An isoleucine on a helix of the target, a bacterial polyketide cyclase, lies amid the site studied here. With a nearby methionine and a pair of phenylalanines it forms a nonpolar patch, bordered by glutamates, glutamines and a loop carrying a proline and an aspartate.

The target sequence was: MAILGDNEIISSREFDFPRESMFRAWTTPELLARWWGPNGFTNTIHECDVRPGGLWTFTMHGPDGTDYPNRVAFVEIVPDERIALDHLPPHEFRVTATFEDLGGRTRLTFRQQFKLAAEFEQMKAICAEANEQNLDRLGELLAE

The starting design, a 64-residue minibinder, was: SSKKAAKKFFKWLDKLVKETIRKQFEEEGVDPKDYPKEMKKRRKKIYKLAEGYFGGAAELKALQ

Here is the predicted structure of the unmutated complex.
Amino acid sequence: MAILGDNEIISSREFDFPRESMFRAWTTPELLARWWGPNGFTNTIHECDVRPGGLWTFTMHGPDGTDYPNRVAFVEIVPDERIALDHLPPHEFRVTATFEDLGGRTRLTFRQQFKLAAEFEQMKAICAEANEQNLDRLGELLAE
Amino acid sequence: SSKKAAKKFFKWLDKLVKETIRKQFEEEGVDPKDYPKEMKKRRKKIYKLAEGYFGGAAELKALQ
């Protein structure tokens, strides 16, 4: 369920998996490649240095075969608790994933904060739904 | 990727783009006589922006 705030989109979802499993899916490049992106997209990782200041560069492959390069920087990594990353120019936003322990289950809070209000206003509905699709794919990965 | 998956994605995207613009019309009090012109202009702008947001995933083809 997505909530819209000041230049931000917050999605929250409970998963029947412990925080360690959630964190591993966010910090293992081979797993990231399998779930990151909206429905119909795949990706190829070129670089994924999972530590503060590390770069994650990848190409998203659209469902029609169009390729889109991406550059992301990891900002904060707190084991099993929180990951923050910055999508780098030209479209800047920060994603913060917070994992709350629910007694062996996890509440994930996925927060997307936009640098530019004008971009938020144009993209908020699209990104809110794309983020829900992304979290559906995460759940499918974890259930394997 | 498949043509079916691409068609599904672009239908989804266009639906949300149109919903976004309709809300803008309401909030701004856009004159209904201007809706066709403004819809075309604003769709083009949002599709260009969306191209970069899905990690380069949004498609300009939906504008065409």

All structures and outcomes below were computed, so they are plausible predictions that no experiment has checked.

At the start, the binder's first helix laid A6, F9 and F10 against target loop residues F41, P63 and D64, and W12, L13 and L16 against the target helix bearing I126. Its second helix brought L49, A50 and Y53 to target M123, and F54 to target I126. Each round applied several replacements to the running best.

Round 1 introduced F9M+V17A+K45A+A58R, and the design ranked better. In the first helix, M9 kept the phenylalanine's contacts with target F41 and P63. In the binder's loop, R58 reached target T66, where alanine had made no lasting contact. Binder W12 gained target I126 but lost its hydrogen bond to E129. The added packing may have helped, though no replacement was tested alone. All four were carried forward.

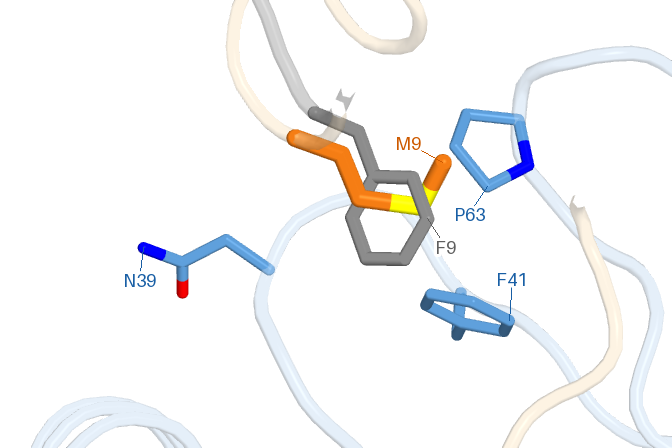
F9M beside target N39, F41 and P63, with the old side chain gray, the new one orange and target residues blue. Throughout, dashed lines are the polar contacts of just the one model drawn; the description keeps to bonds found in a majority of the models.

Round 2 tried W12N+G52Q+F54I+G55N, and predicted affinity was far lower. Binder W12 had covered target I126, E129, A130 and Q133, while F54 had linked that helix to target P38 and F41. The variant could not be placed reliably, perhaps because smaller side chains could not supply the surface of these aromatic rings.

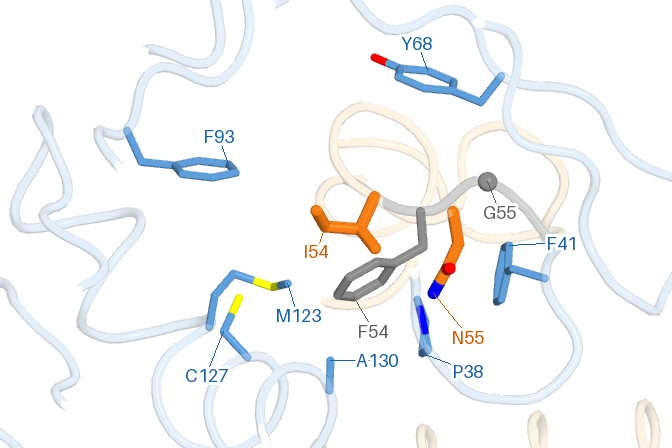
F54I+G55N, overlaid on the earlier pose, near target P38, F41, Y68 and M123.

With S2Y+K3E+L16H+A57Y, round 3 ranked far worse. Of the replaced residues, only L16 had been firmly engaged, lying against target A125, I126 and E129. No dependable pose emerged, but a polar imidazole is plausibly a poor substitute for leucine on that surface.

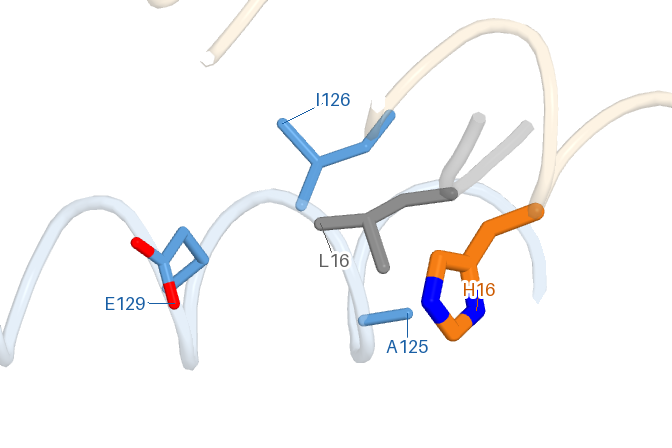
L16H beside target A125, I126 and E129.

In round 4, A6F+Q24M+R58H+E59Q made the modelled interaction much weaker. Binder F6 still met target P63 and D64, and H58 lay against target D64 and T66. M24 touched target Q122 but lacked the amide with which glutamine had hydrogen-bonded to it. That loss may have contributed, although the contacts hardly explain so large a decline.

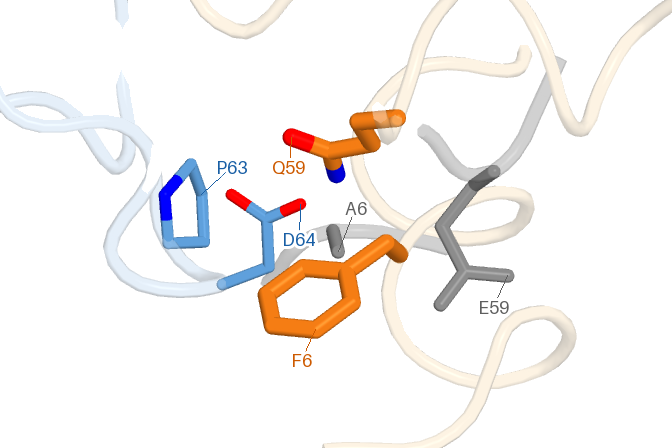
A6F+E59Q beside target P63 and D64.

Round 5, A5Y+A6G+A17I+Q24N, underperformed heavily in silico. Binder A6 had rested on target P63 and D64, and Q24 had bonded to target Q122. The new contacts were uncertain, but glycine tends to destabilize helices, and asparagine may be too short to preserve the bond.

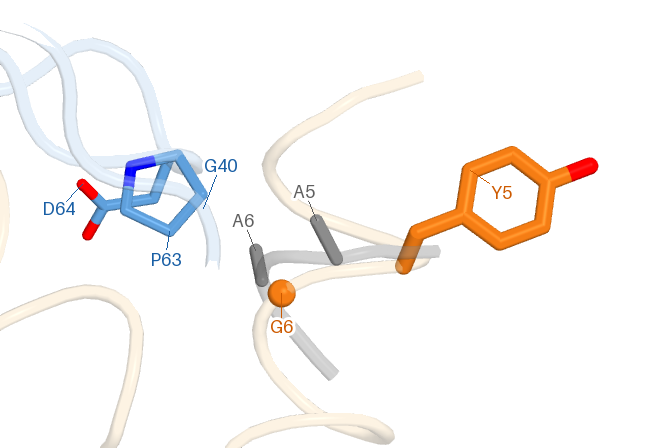
A5Y+A6G, superimposed on the earlier pose, near target G40, P63 and D64.

Predicted affinity fell sharply with T20S+L49N+F54H in round 6. On the binder's second helix, L49 had contacted target E119, Q122 and M123, and F54 had occupied nonpolar surroundings that included target I126 and A130. Making both more polar probably reduced the benefit of burying them, though there was no trustworthy pose to inspect.

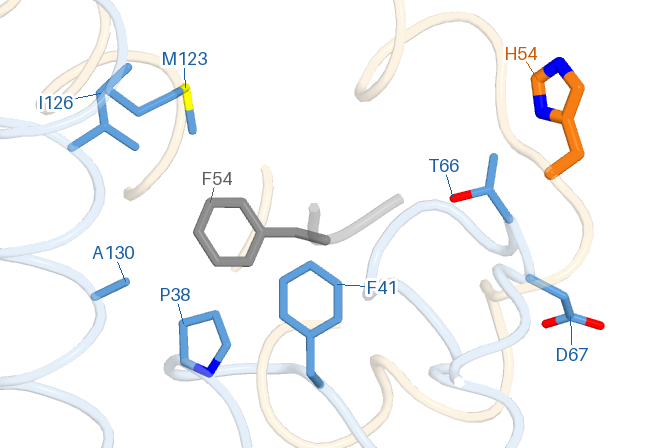
F54H, laid onto the earlier pose, near target P38, F41, I126 and A130.

Round 7 combined S2N+A6R+L16M+E51R and ranked far worse. Arginine replaced the small alanine facing target P63 and D64, and flexible methionine replaced the leucine on target I126. An acidic neighbour might seem to invite arginine, but a salt bridge also needs suitable geometry, and this variant found no convincing placement.

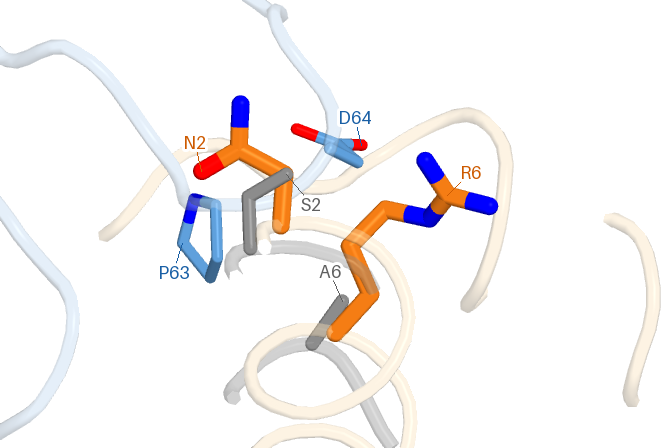
S2N+A6R beside target P63 and D64.

Round 8 combined L13I+A57I+E59L and ranked far better. Binder I13 kept the contact with target I126 using a differently branched side chain. In the binder's loop, I57 settled against target D64, whereas alanine had had no stable partner. E59 had grazed that same aspartate, so the neutral L59, which made no lasting contact, may have relieved charge repulsion. Binder F54 meanwhile lost target P38 and F41. The credit cannot be divided among the replacements, and all three passed into the running best.

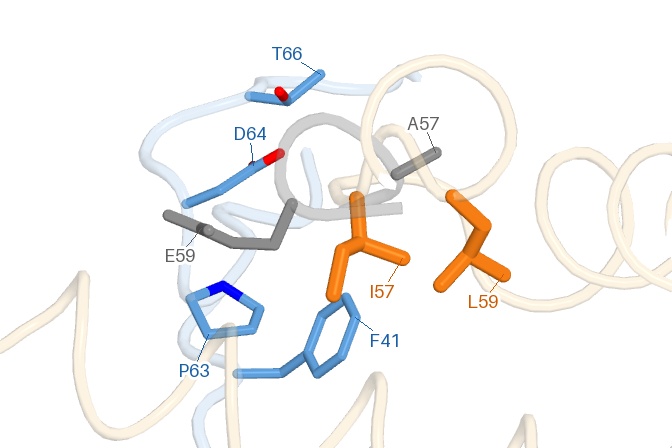
A57I+E59L near target F41, P63, D64 and T66.

In round 9, Y53E+F54W+G55I+G56Y greatly weakened the modelled interaction. Binder Y53 had nestled among target H91, F93, F114, M123 and C127 while hydrogen-bonding to E119. Glutamate would remove the ring and bring like charges together, and bulky replacements for the two glycines could distort the binder's loop. Without a reliable pose, both explanations remain inferences.

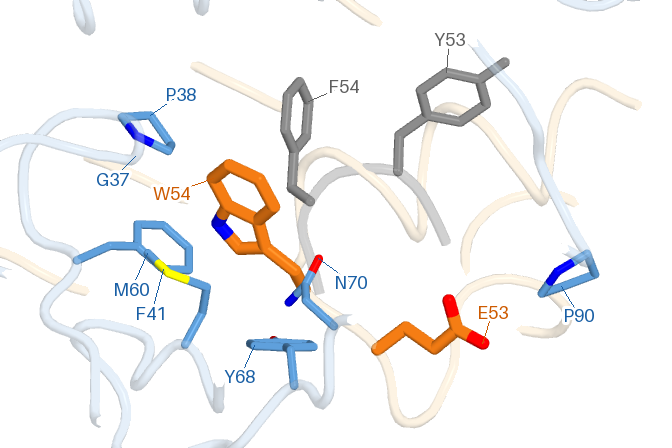
Y53E+F54W with target residues including P38, F41, M60 and Y68.

Round 10 tested M9F+I13F+T20I, and predicted affinity was much lower. Along the first helix, F9 regained target P63, F13 stayed on target I126, and I20 gained target A125 and I126. Elsewhere, however, binder W12 lost target Q133, L16 lost target A125, and Q24 lost its bond to target Q122. The larger side chains may have shifted the helix at their neighbours' expense.

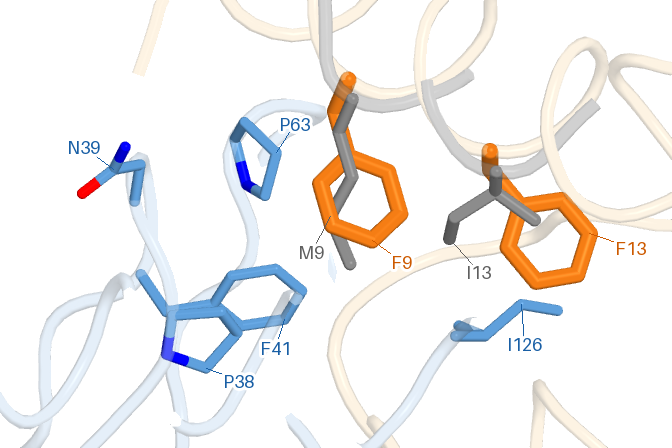
M9F+I13F near target P38, F41, P63 and I126.

The round 11 variant, I46T+I57N+R58K, underperformed the running best by a wide margin in silico. Binder I46 had pressed against target Q122, which threonine only brushed. In the loop, N57 and K58 scarcely reached target D64, giving up the isoleucine's packing and a backbone hydrogen bond. Loosening both regions together probably accounts for the result.

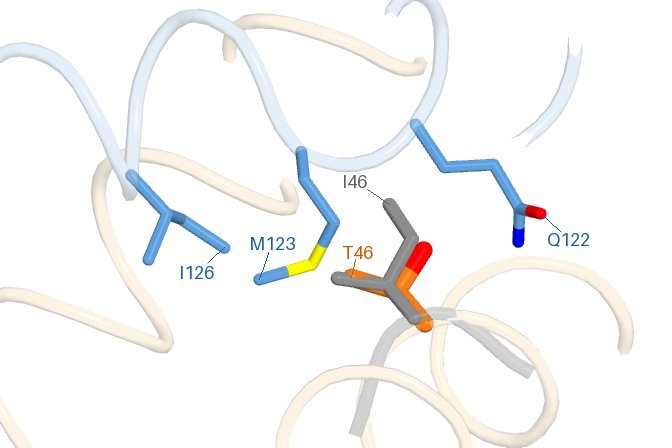
I46T beside target Q122, M123 and I126.

Round 12 brought M9F+I13F+A50S+R58A and ranked far worse. The phenylalanines made the same contacts as in round 10, and S50 stayed on target M123, but A58 lost the backbone bond to target D64. Despite new contacts elsewhere, binder L16, Y53 and F54 lost target A125, F114 and A130, respectively. The recurrence casts suspicion on the phenylalanine pair without isolating it.

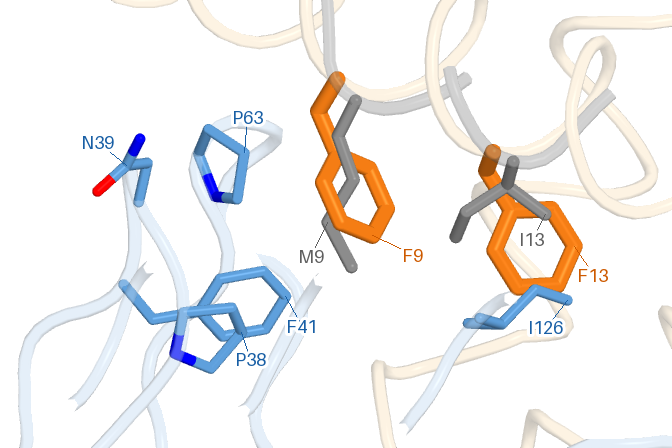
M9F+I13F with target N39, F41, P63 and I126.

With I13E+L49R+Y53H in round 13, the modelled interaction became far weaker. Charged residues replaced side chains that had covered target I126 and M123, and histidine offered less reach than the tyrosine bonded to target E119. No credible complex was obtained, possibly reflecting the cost of burying charge against nonpolar surface.

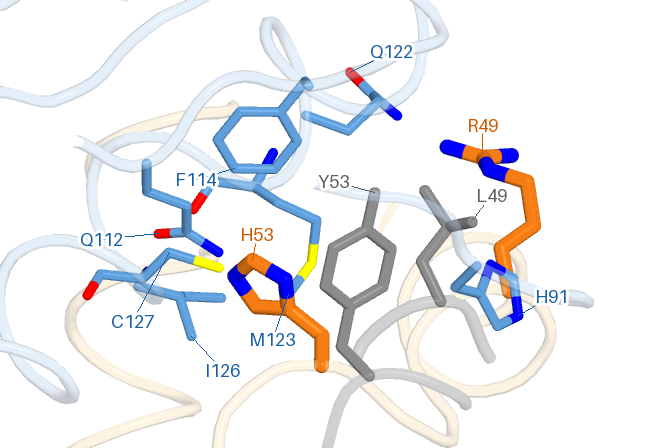
L49R+Y53H, overlaid on the earlier pose, near target H91, F114, Q122 and M123.

Round 14, L49Y+E51V+I57H, gave much lower predicted affinity. Binder E51 had no persistent partner, but L49 had sat against target E119, Q122 and M123, and I57 against target D64. Rings may fit these places less well than branched aliphatic groups, although the pose was too uncertain to tell.

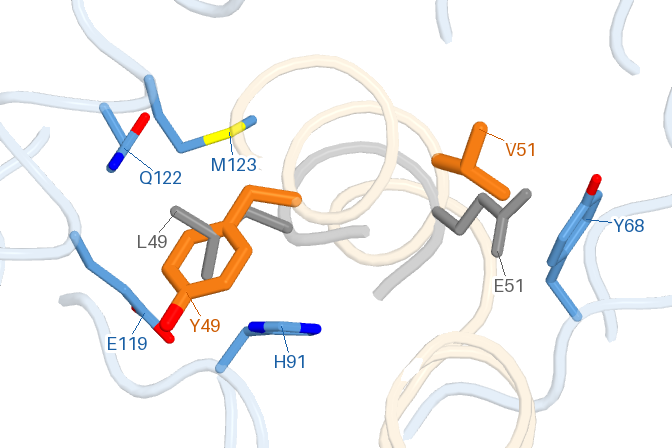
L49Y+E51V near target Y68, H91, E119, Q122 and M123.

In round 15, S2F+G52N+R58Y ranked far worse. Two glancing contacts became closer, with F2 resting on target P63 and N52 hydrogen-bonding to target H91. Binder Y58 lay against target D64 but lost the backbone bond seen with arginine. Apart from that loss, the contacts offer little explanation, and they show that a busier interface need not rank better.

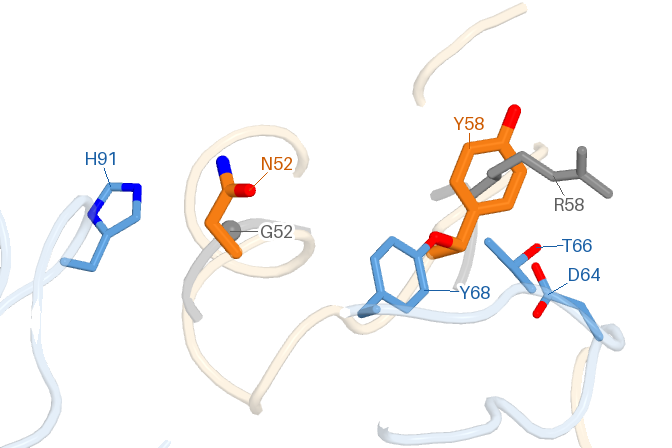
G52N+R58Y near target D64, T66, Y68 and H91.

Round 16 made the replacements L16Q+Y53F+F54S+R58V and strongly underperformed in silico. Phenylalanine lacks the hydroxyl with which Y53 could bond to target E119, while Q16 and S54 withdrew nonpolar surface from around target I126. The variant had no dependable pose, and the hydroxyl's value cannot be separated from the other losses.

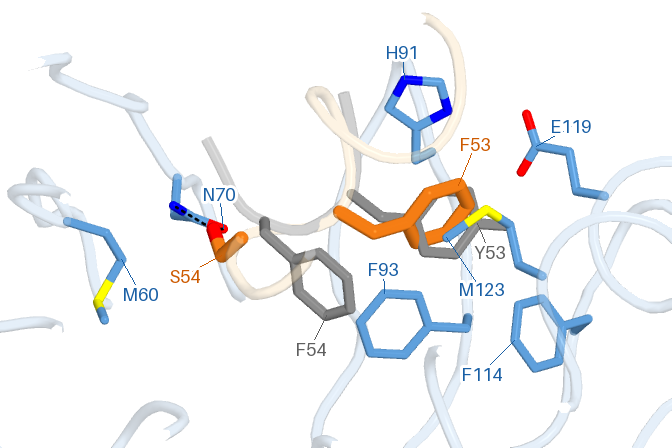
Y53F+F54S with target residues including H91, F93, F114 and E119.

The modelled interaction was much weaker after M9I+I46L+L49M+G55K in round 17. The first three replacements kept nonpolar character at positions facing target F41, Q122 and M123, while lysine replaced a loop glycine close to target F41 and Y68. Altered shape or a crowded loop could be responsible, but the new contacts could not be established.

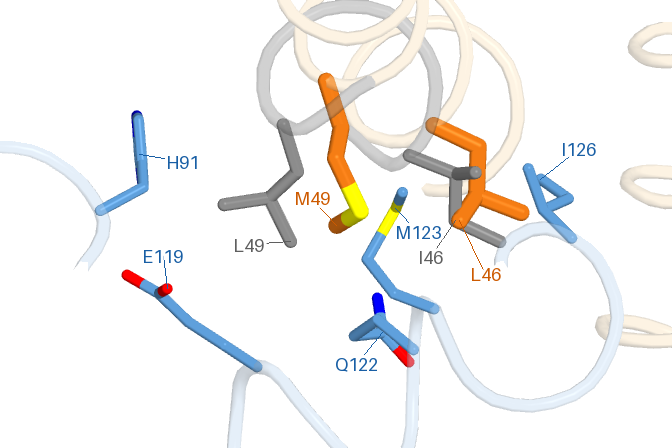
I46L+L49M, superimposed on the earlier pose, near target E119, Q122, M123 and I126.

Round 18 tried A6F+I13N+A17E, and predicted affinity dropped steeply. Binder I13 had lain on target I126, with A17 at its fringe, so polar and charged groups there probably suited it poorly. F6 also added bulk where alanine had met target P63 and D64. The variant's placement remained unresolved.

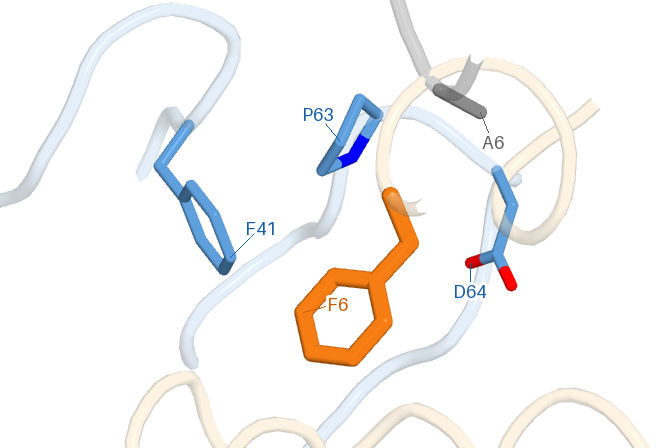
A6F, laid onto the earlier pose, near target F41, P63 and D64.

In round 19, M9F+L16K+A50S ranked far worse. K16 kept the leucine's partners and added a salt bridge to target E129, and F9 regained target P63. However, S50 drew back from target M123, binder F54 lost that methionine, and W12 lost target Q133. The salt bridge may have been too little compensation for the disturbed packing.

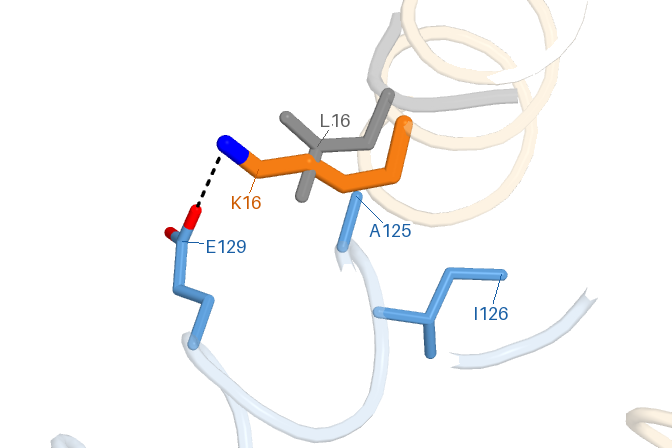
L16K beside target A125, I126 and E129.

The best design overall came from round 8 and carried F9M+L13I+V17A+K45A+A57I+A58R+E59L. It ranked far better than the start, and its interface was predicted with confidence.

Its sequence was: SSKKAAKKMFKWIDKLAKETIRKQFEEEGVDPKDYPKEMKKRRKAIYKLAEGYFGGIRLLKALQ

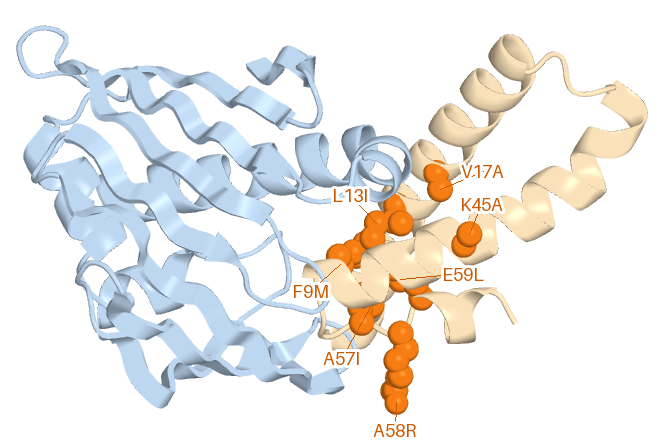
The final complex, with the target pale blue, the binder pale orange and side chains that differ from the start as orange spheres.

The predictions favor a binder that surrounds target M123 and I126 with closely fitted nonpolar side chains. On the binder's first helix, these are tryptophan at 12 and branched aliphatic residues at 13 and 16, with glutamine at 24 bonding to target Q122. On the second, I46, L49 and a small A50 accompany F54 and Y53, whose ring meets the target's aromatic cluster while its hydroxyl can reach target E119. Toward the target's loops, the favored combination is alanine at 6, methionine at 9, isoleucine at 57, arginine at 58 and an uncharged residue at 59.

Because replacements always came in groups, each individual preference is tentative. Taken together, the predictions argue against polar or charged groups at binder positions 13, 16, 49 and 54, extra bulk at 6, 9 and 13, and replacing W12, Y53, F54 or the loop glycines at 55 and 56. They also favor preserving the existing packing over gaining a hydrogen bond or salt bridge at its edge.